# Reading a minibinder interface on a bacterial EAL domain-containing protein

A tyrosine on one of the target's helices stood out at this site, with side chains from two helices of the starting binder gathered around it. The target was a bacterial EAL domain-containing protein, possibly a single domain of it, and the binder was a 73-residue minibinder.

Target sequence: MALNKNDRTLDAITNLYRAAYYLSLESKETGLNFLQKAKKILGDKIKLDVNKIRKQGEDNYLYWAEKILDEYKRLKTKLS

Starting binder sequence: MSEREKRRKRLLFRIPLSKLFFKIQDELAEKGRVSEEALKELFEEFFKDLKSAGMSDEEIRELADEFLRVVSQ

Structure prediction before any mutation:
Amino acid sequence: MALNKNDRTLDAITNLYRAAYYLSLESKETGLNFLQKAKKILGDKIKLDVNKIRKQGEDNYLYWAEKILDEYKRLKTKLS
Amino acid sequence: MSEREKRRKRLLFRIPLSKLFFKIQDELAEKGRVSEEALKELFEEFFKDLKSAGMSDEEIRELADEFLRVVSQ
């Protein structure tokens, strides 16, 4: 219970990790679904434009996975 | 091998590694130390993530060596 008030935020940050991981595996829809789940909870803290990533459909999913990983690291550091 | 595939492998290594690093830090913050059993479980999870991503033992060792060099700087 002591850390329970951070559980929703930690779960959302874990979904950022999952988004980066599945995009790197070329599982586009799975990765984007996790990104959308994280965006729902974290909102403005995530500066990535999820709709833009969805629309591009490019070879740039590795680039976006790297940016999502960076966001995961930043948010984890802020919460420690 | 292509540069995109190399970049993909590096990323598939770095993502689970970042999670492992934070889990170790969380354990330290909560308990003041990381037991050998907790560390073993965290590394086993890490290696399972890498294997699930399709990495061979050789690829894992190469990327681990690269990472250890970066961390030592």

Every structure and outcome here came from computation, not from a laboratory measurement.

That tyrosine was the target's Tyr21, met by Leu12 and Ile15 from the binder's first helix and by Asp49 and Ala53 from its second. The first helix supplied most of the interface, from Arg7 beside the target's Glu66 to Asp26 beside the target's Lys76. Each design made one edit to the template, meaning the best design up to that point.

## Around the target's Tyr17 and Leu69

After Pro16→Gln in the first helix, the binder was predicted to bind tighter. Proline had only grazed the target's Tyr17 and Tyr21, whereas glutamine lay against both and hydrogen-bonded to Tyr17. Elsewhere, the binder's Ser18 settled against the target's Lys73, and its Asp49 gave up hydrogen bonds to the two tyrosines. The gain may have come from the new contacts, from relieving a helix of a proline, or both. This design became the template.

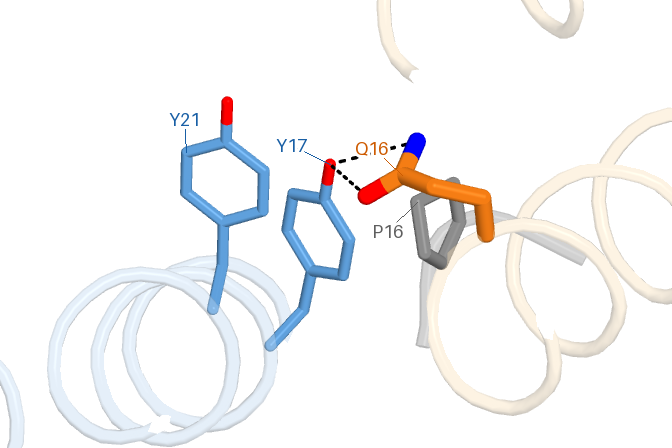
Pro16→Gln, with the old side chain in gray, the new one in orange, and the target's Tyr17 and Tyr21 in blue. Each close-up shows one of several predicted models, with close polar atoms joined by dashes; only those that persist from model to model count as bonds in the text.

It seemed that Lys19→Gln, a turn further along, left predicted affinity where it was. Both side chains rested on the target's Tyr17, which suggested that this contact needed no positive charge. The template kept lysine.

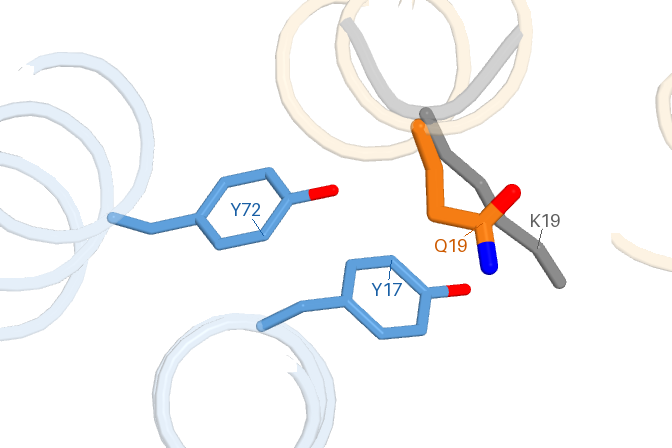
Lys19→Gln beside the target's Tyr17 and Tyr72.

My read on Arg14→Asn, also in the first helix, was probably no real difference in predicted affinity. Arginine had formed a salt bridge with the target's Glu66 and leaned on its Leu69, but it also sat near the target's positive Lys73. Asparagine merely brushed Leu69. Losing an attraction and a repulsion together may have balanced out, and arginine stayed.

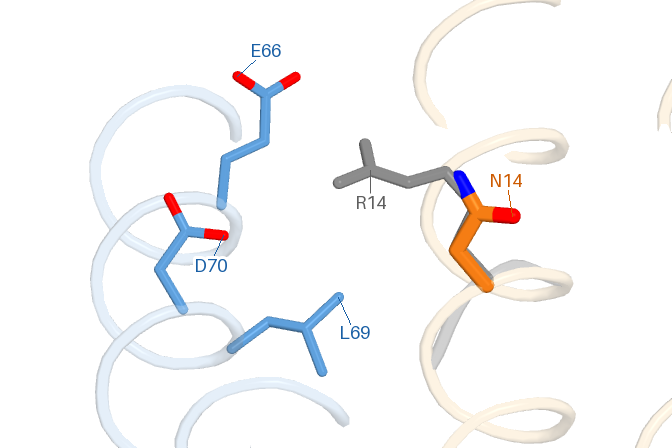
Arg14→Asn with the target's Glu66, Leu69 and Asp70.

Against the template, Ile15→Met lost on predicted binding. Isoleucine, in the middle of the first helix, had nestled among the target's Tyr17, Ala20, Tyr21 and Leu69. Methionine reached the same residues and added a backbone hydrogen bond to Tyr17. However, the binder's Leu11 and Gln16 lost their packing with the target's Leu62 and Tyr17, respectively, and its Arg14 switched from the target's Glu66 to Asp70. The longer side chain perhaps unsettled its neighbors, and the edit was dropped.

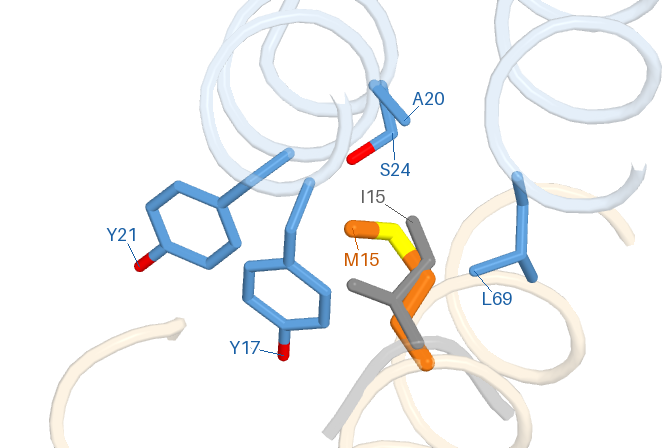
Ile15→Met among the target's Tyr17, Ala20, Tyr21, Ser24 and Leu69.

## The target's Lys76, Tyr21 and Glu66

Versus the template, Phe22→Glu was predicted to bind far worse. Late in the first helix, the phenyl ring had lain across the target's Tyr72, Lys73 and Lys76. Glutamate hydrogen-bonded to Tyr72 and formed a salt bridge with Lys76, but packed against Lys76 alone. The binder's Arg7 and Gln16 also lost packing. Lysines have long hydrocarbon stems, so this patch apparently valued a broad nonpolar cover above a matching charge. Phenylalanine stayed.

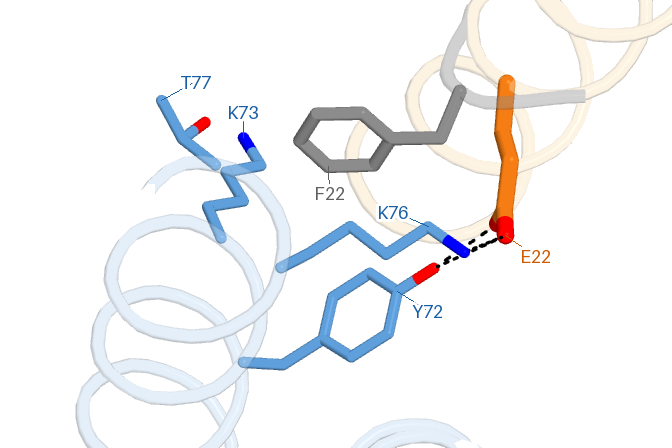
Phe22→Glu against the target's Tyr72, Lys73, Lys76 and Thr77.

The predicted consequence of Leu12→Lys in the first helix was greatly weakened binding. Leucine had pressed against the target's Tyr21. The lysine design could not be placed reliably on the target, so there were no new contacts to interpret. The cost of putting a charge in a nonpolar contact was one plausible cause, and the edit was discarded.

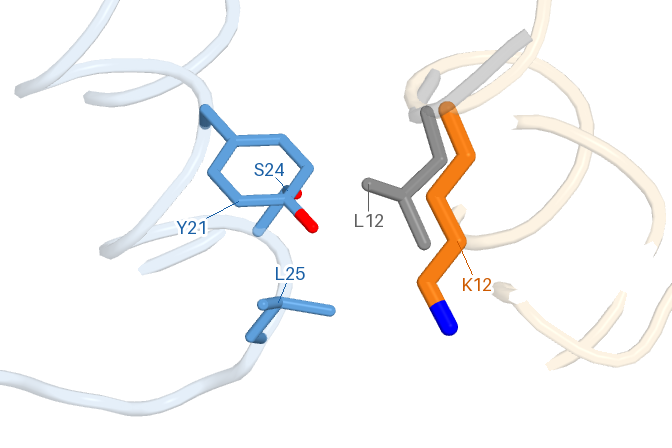
Leu12→Lys near the target's Tyr21, Ser24 and Leu25.

After Asp26→Ala, the binder was expected to bind far more loosely. Aspartate had formed a salt bridge with the target's Lys76, while alanine found no lasting partner. The binder's Gln16 also slipped off the target's Tyr21. The charge pair appeared to anchor this end of the first helix, and the template retained it.

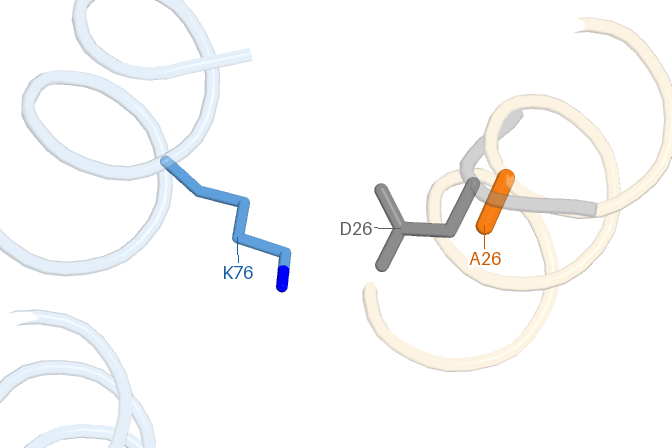
Asp26→Ala opposite the target's Lys76.

It seemed that Leu12→Ala left predicted affinity much lower. Alanine still touched the target's Tyr21, as leucine had, but the surroundings rearranged. The binder's Gln16 lost its hold on the target's Tyr17, and its Ser18 left the target's Lys73. Hydrogen bonds from the binder's Lys19 and Asp49 to the target's Tyr17 and Tyr21, respectively, did not compensate. Since alanine is nonpolar too, leucine's bulk probably mattered. The template was unchanged.

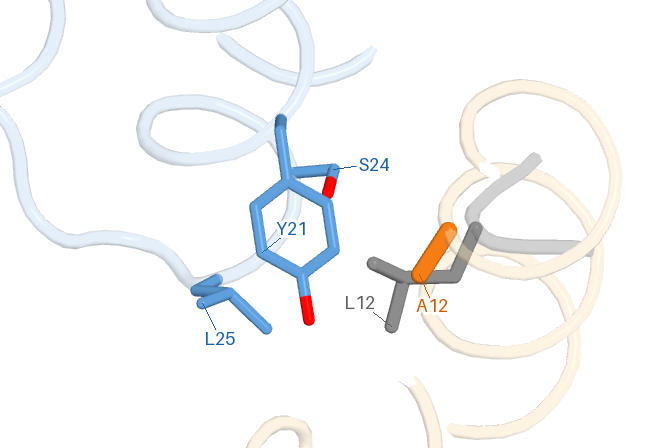
Leu12→Ala with the target's Tyr21, Ser24 and Leu25.

My read on Arg14→Asp was probably a loss in predicted affinity. Like asparagine, aspartate gave up the salt bridge to the target's Glu66 and scarcely reached its Leu69. The binder's Gln16 also lost its packing with the target's Tyr21. Because the similarly sized asparagine had been tolerated, the likely culprit was a negative charge near the target's Glu66 and Asp70. The edit was not kept.

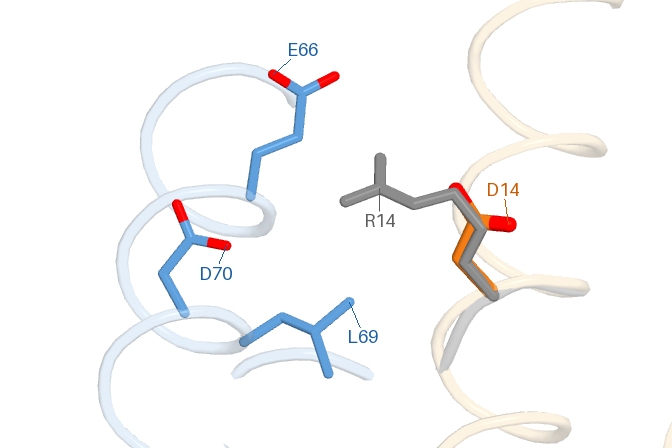
Arg14→Asp near the target's Glu66, Leu69 and Asp70.

Against the template, Arg14→Gln roughly tied on predicted binding. Glutamine also lacked arginine's salt bridge and only skimmed the target's Leu69. Two neutral amides had now been tolerated where an acid had not, supporting the charge explanation. Arginine remained in the template.

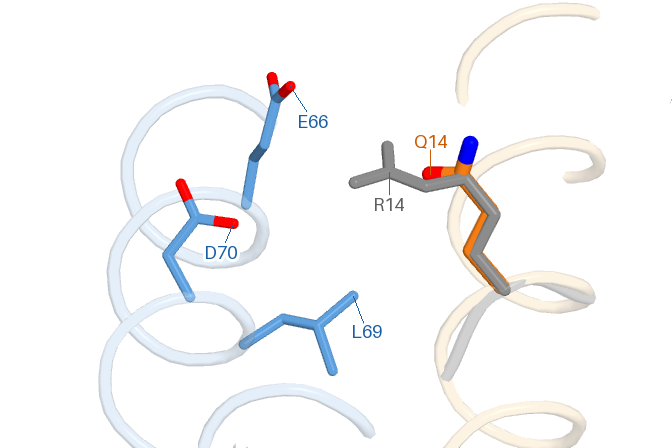
Arg14→Gln beside the target's Glu66, Leu69 and Asp70.

## The target helix from Tyr17 to Leu25

Versus the template, Leu12→Ser was predicted to bind far worse. Serine lost leucine's contact with the target's Tyr21 and made only a glancing one with its Ser24. The binder's Arg8 and Arg14 also stopped packing against the target's Glu26 and Leu69, respectively. Charged, small nonpolar and small polar replacements had all fared badly, pointing to a need for a large hydrophobic side chain. Leucine stayed.

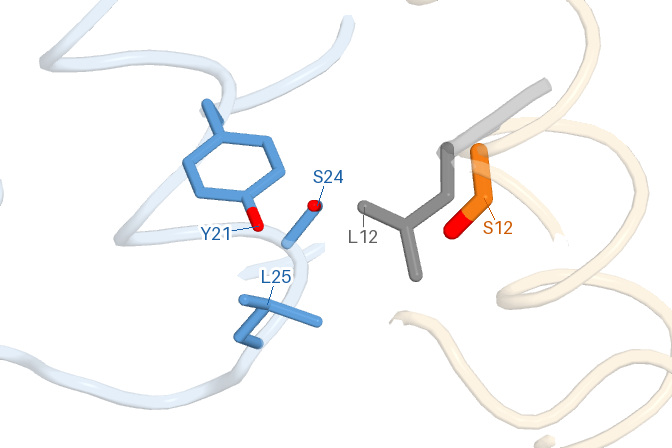
Leu12→Ser facing the target's Tyr21, Ser24 and Leu25.

The predicted consequence of Asp49→Pro in the second helix was strengthened binding. In the template, aspartate had hardly reached the target's Tyr17 and Tyr21. Proline sat against Tyr21 and restored the backbone hydrogen bond to it seen in the starting design. This evidently outweighed lost packing between the binder's Arg8 and the target's Glu26, and between the binder's Gln16 and Tyr21. Proline often strains a helix, but its ring can pair well with an aromatic one, which may explain the gain. This design, which also carried Gln16, became the template.

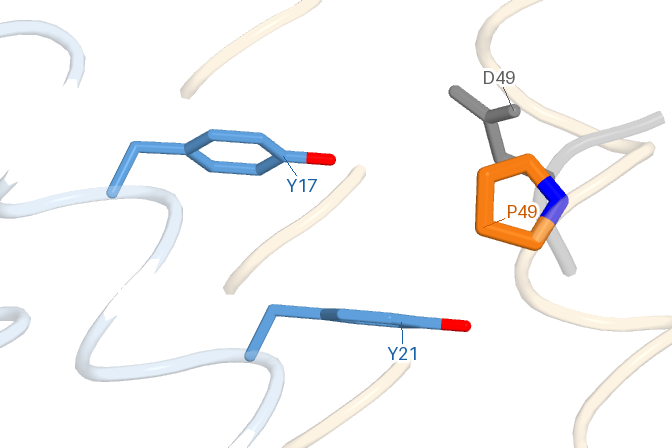
Asp49→Pro next to the target's Tyr17 and Tyr21.

After Lys19→His, the binder was expected to bind much as before. Histidine kept lysine's contact with the target's Tyr17 and added a hydrogen bond to its Tyr72. Such a bond may gain little when it replaces one to water. The template kept lysine.

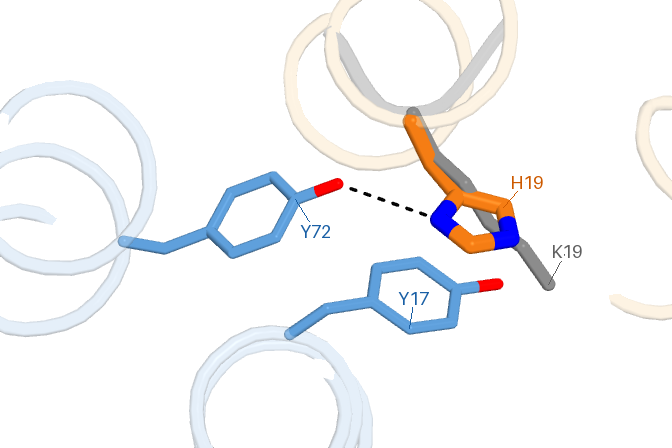
Lys19→His with the target's Tyr17 and Tyr72.

It seemed that Lys19→Glu left predicted affinity lower. Glutamate made the same contacts as histidine, with the target's Tyr17 and Tyr72, so these did not explain the loss. The negative charge may have been responsible, or the accompanying loss of packing between the binder's Arg14 and the target's Leu69. The edit was set aside.

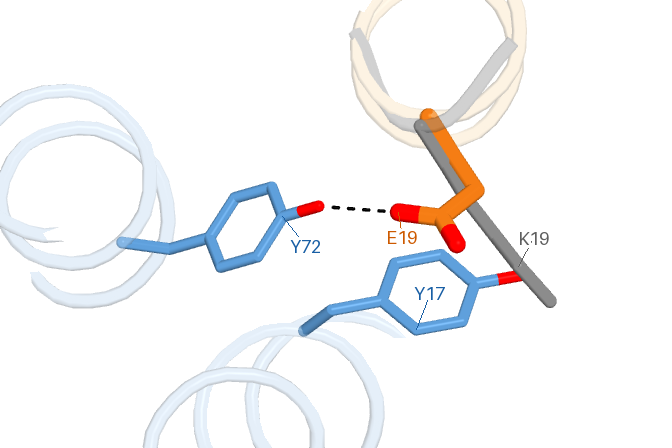
Lys19→Glu near the target's Tyr17 and Tyr72.

My read on Ile15→Glu was probably a large loss in predicted affinity. No dependable bound arrangement emerged for this design. Isoleucine had occupied the largely nonpolar space among the target's Tyr17, Ala20, Tyr21 and Leu69, where a carboxylate would presumably have shed water without finding a countercharge. Isoleucine stayed.

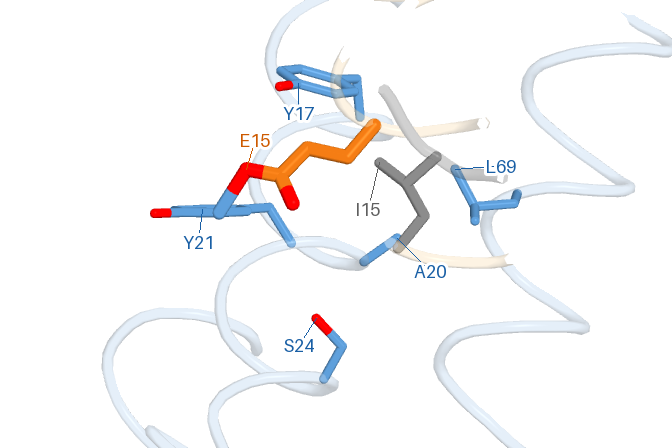
Ile15→Glu with the target's Tyr17, Ala20, Tyr21, Ser24 and Leu69.

Against the template, Ala53→Gly in the second helix roughly tied on computed binding. Neither residue did more than graze the target's Leu25. The binder's Arg8 gained a hydrogen bond to the backbone of the target's Ser24 and contact with its Glu26, while the binder's Leu12 drew away from the target's Ser24 and Leu25. These shifts may have canceled, and alanine was retained.

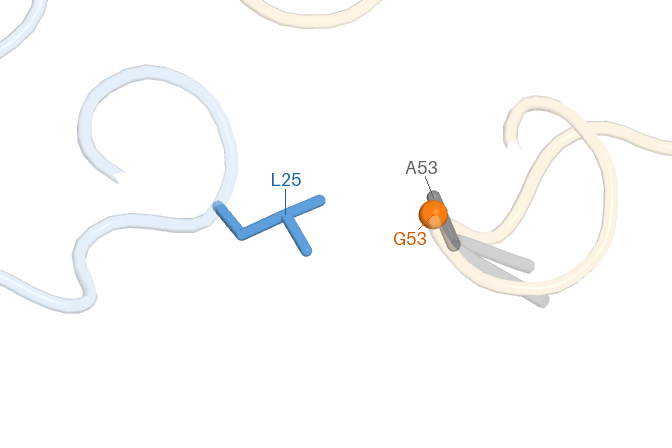
Ala53→Gly beside the target's Leu25.

Versus the template, Ile15→Leu was predicted to bind worse. Leucine met the target's Tyr17, Ala20, Tyr21 and Leu69, just as isoleucine had. Yet the binder's Gln16 no longer lay against Tyr17, and its Pro49 lost the backbone hydrogen bond to Tyr21. The two side chains are isomers, so this result, like the one for methionine, suggested that shape mattered alongside hydrophobicity. The edit was dropped.

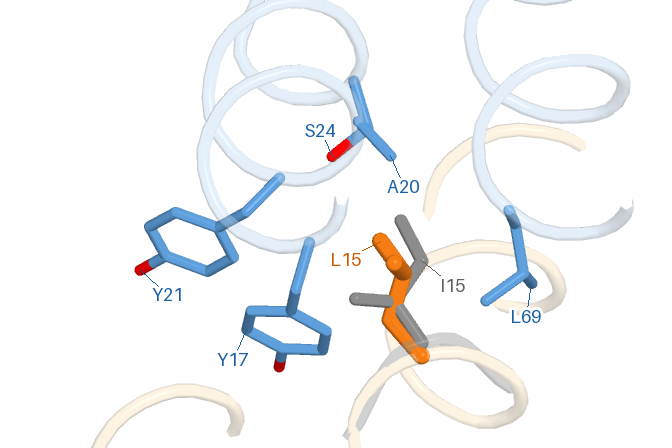
Ile15→Leu among the target's Tyr17, Ala20, Tyr21, Ser24 and Leu69.

## The whole interface

The best design overall carried Pro16→Gln and Asp49→Pro. It was predicted to bind far better than the starting design, and its interface was modeled with confidence.

Final binder sequence: MSEREKRRKRLLFRIQLSKLFFKIQDELAEKGRVSEEALKELFEEFFKPLKSAGMSDEEIRELADEFLRVVSQ

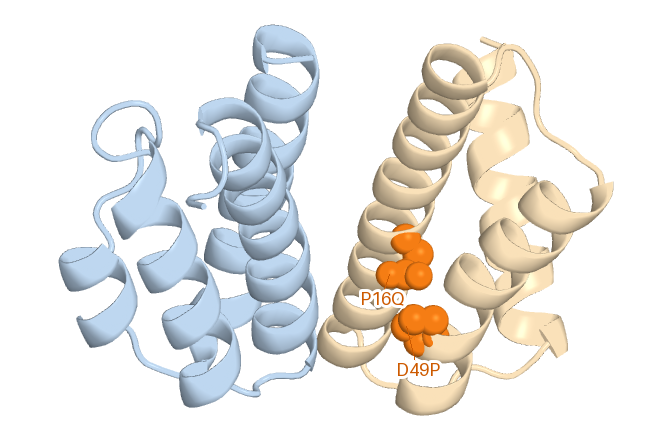
The final complex, with the target in pale blue, the binder in pale orange, and the side chains from Pro16→Gln and Asp49→Pro as orange spheres.

The predictions favored a hydrophobic stripe along the binder's first helix: a bulky Leu12 on the target's Tyr21, a β-branched Ile15 among its Tyr17, Ala20, Tyr21 and Leu69, and an aromatic Phe22 across its Tyr72, Lys73 and Lys76. Beyond that stripe, they favored an acidic Asp26 paired with the target's Lys76. They also rewarded engaging the target's tyrosines, Tyr17 through a hydrogen-bonding Gln16 and Tyr21 through Pro49 in the second helix.

Binder positions 14 and 19 accepted the neutral polar residues tried but fared worse with acids, and position 53 accepted glycine. The predictions argued most strongly against shrinking Leu12, putting lysine at position 12 or glutamate at 15 or 22, and removing the acid at 26. At position 15, even methionine and leucine fell short of isoleucine in predicted binding.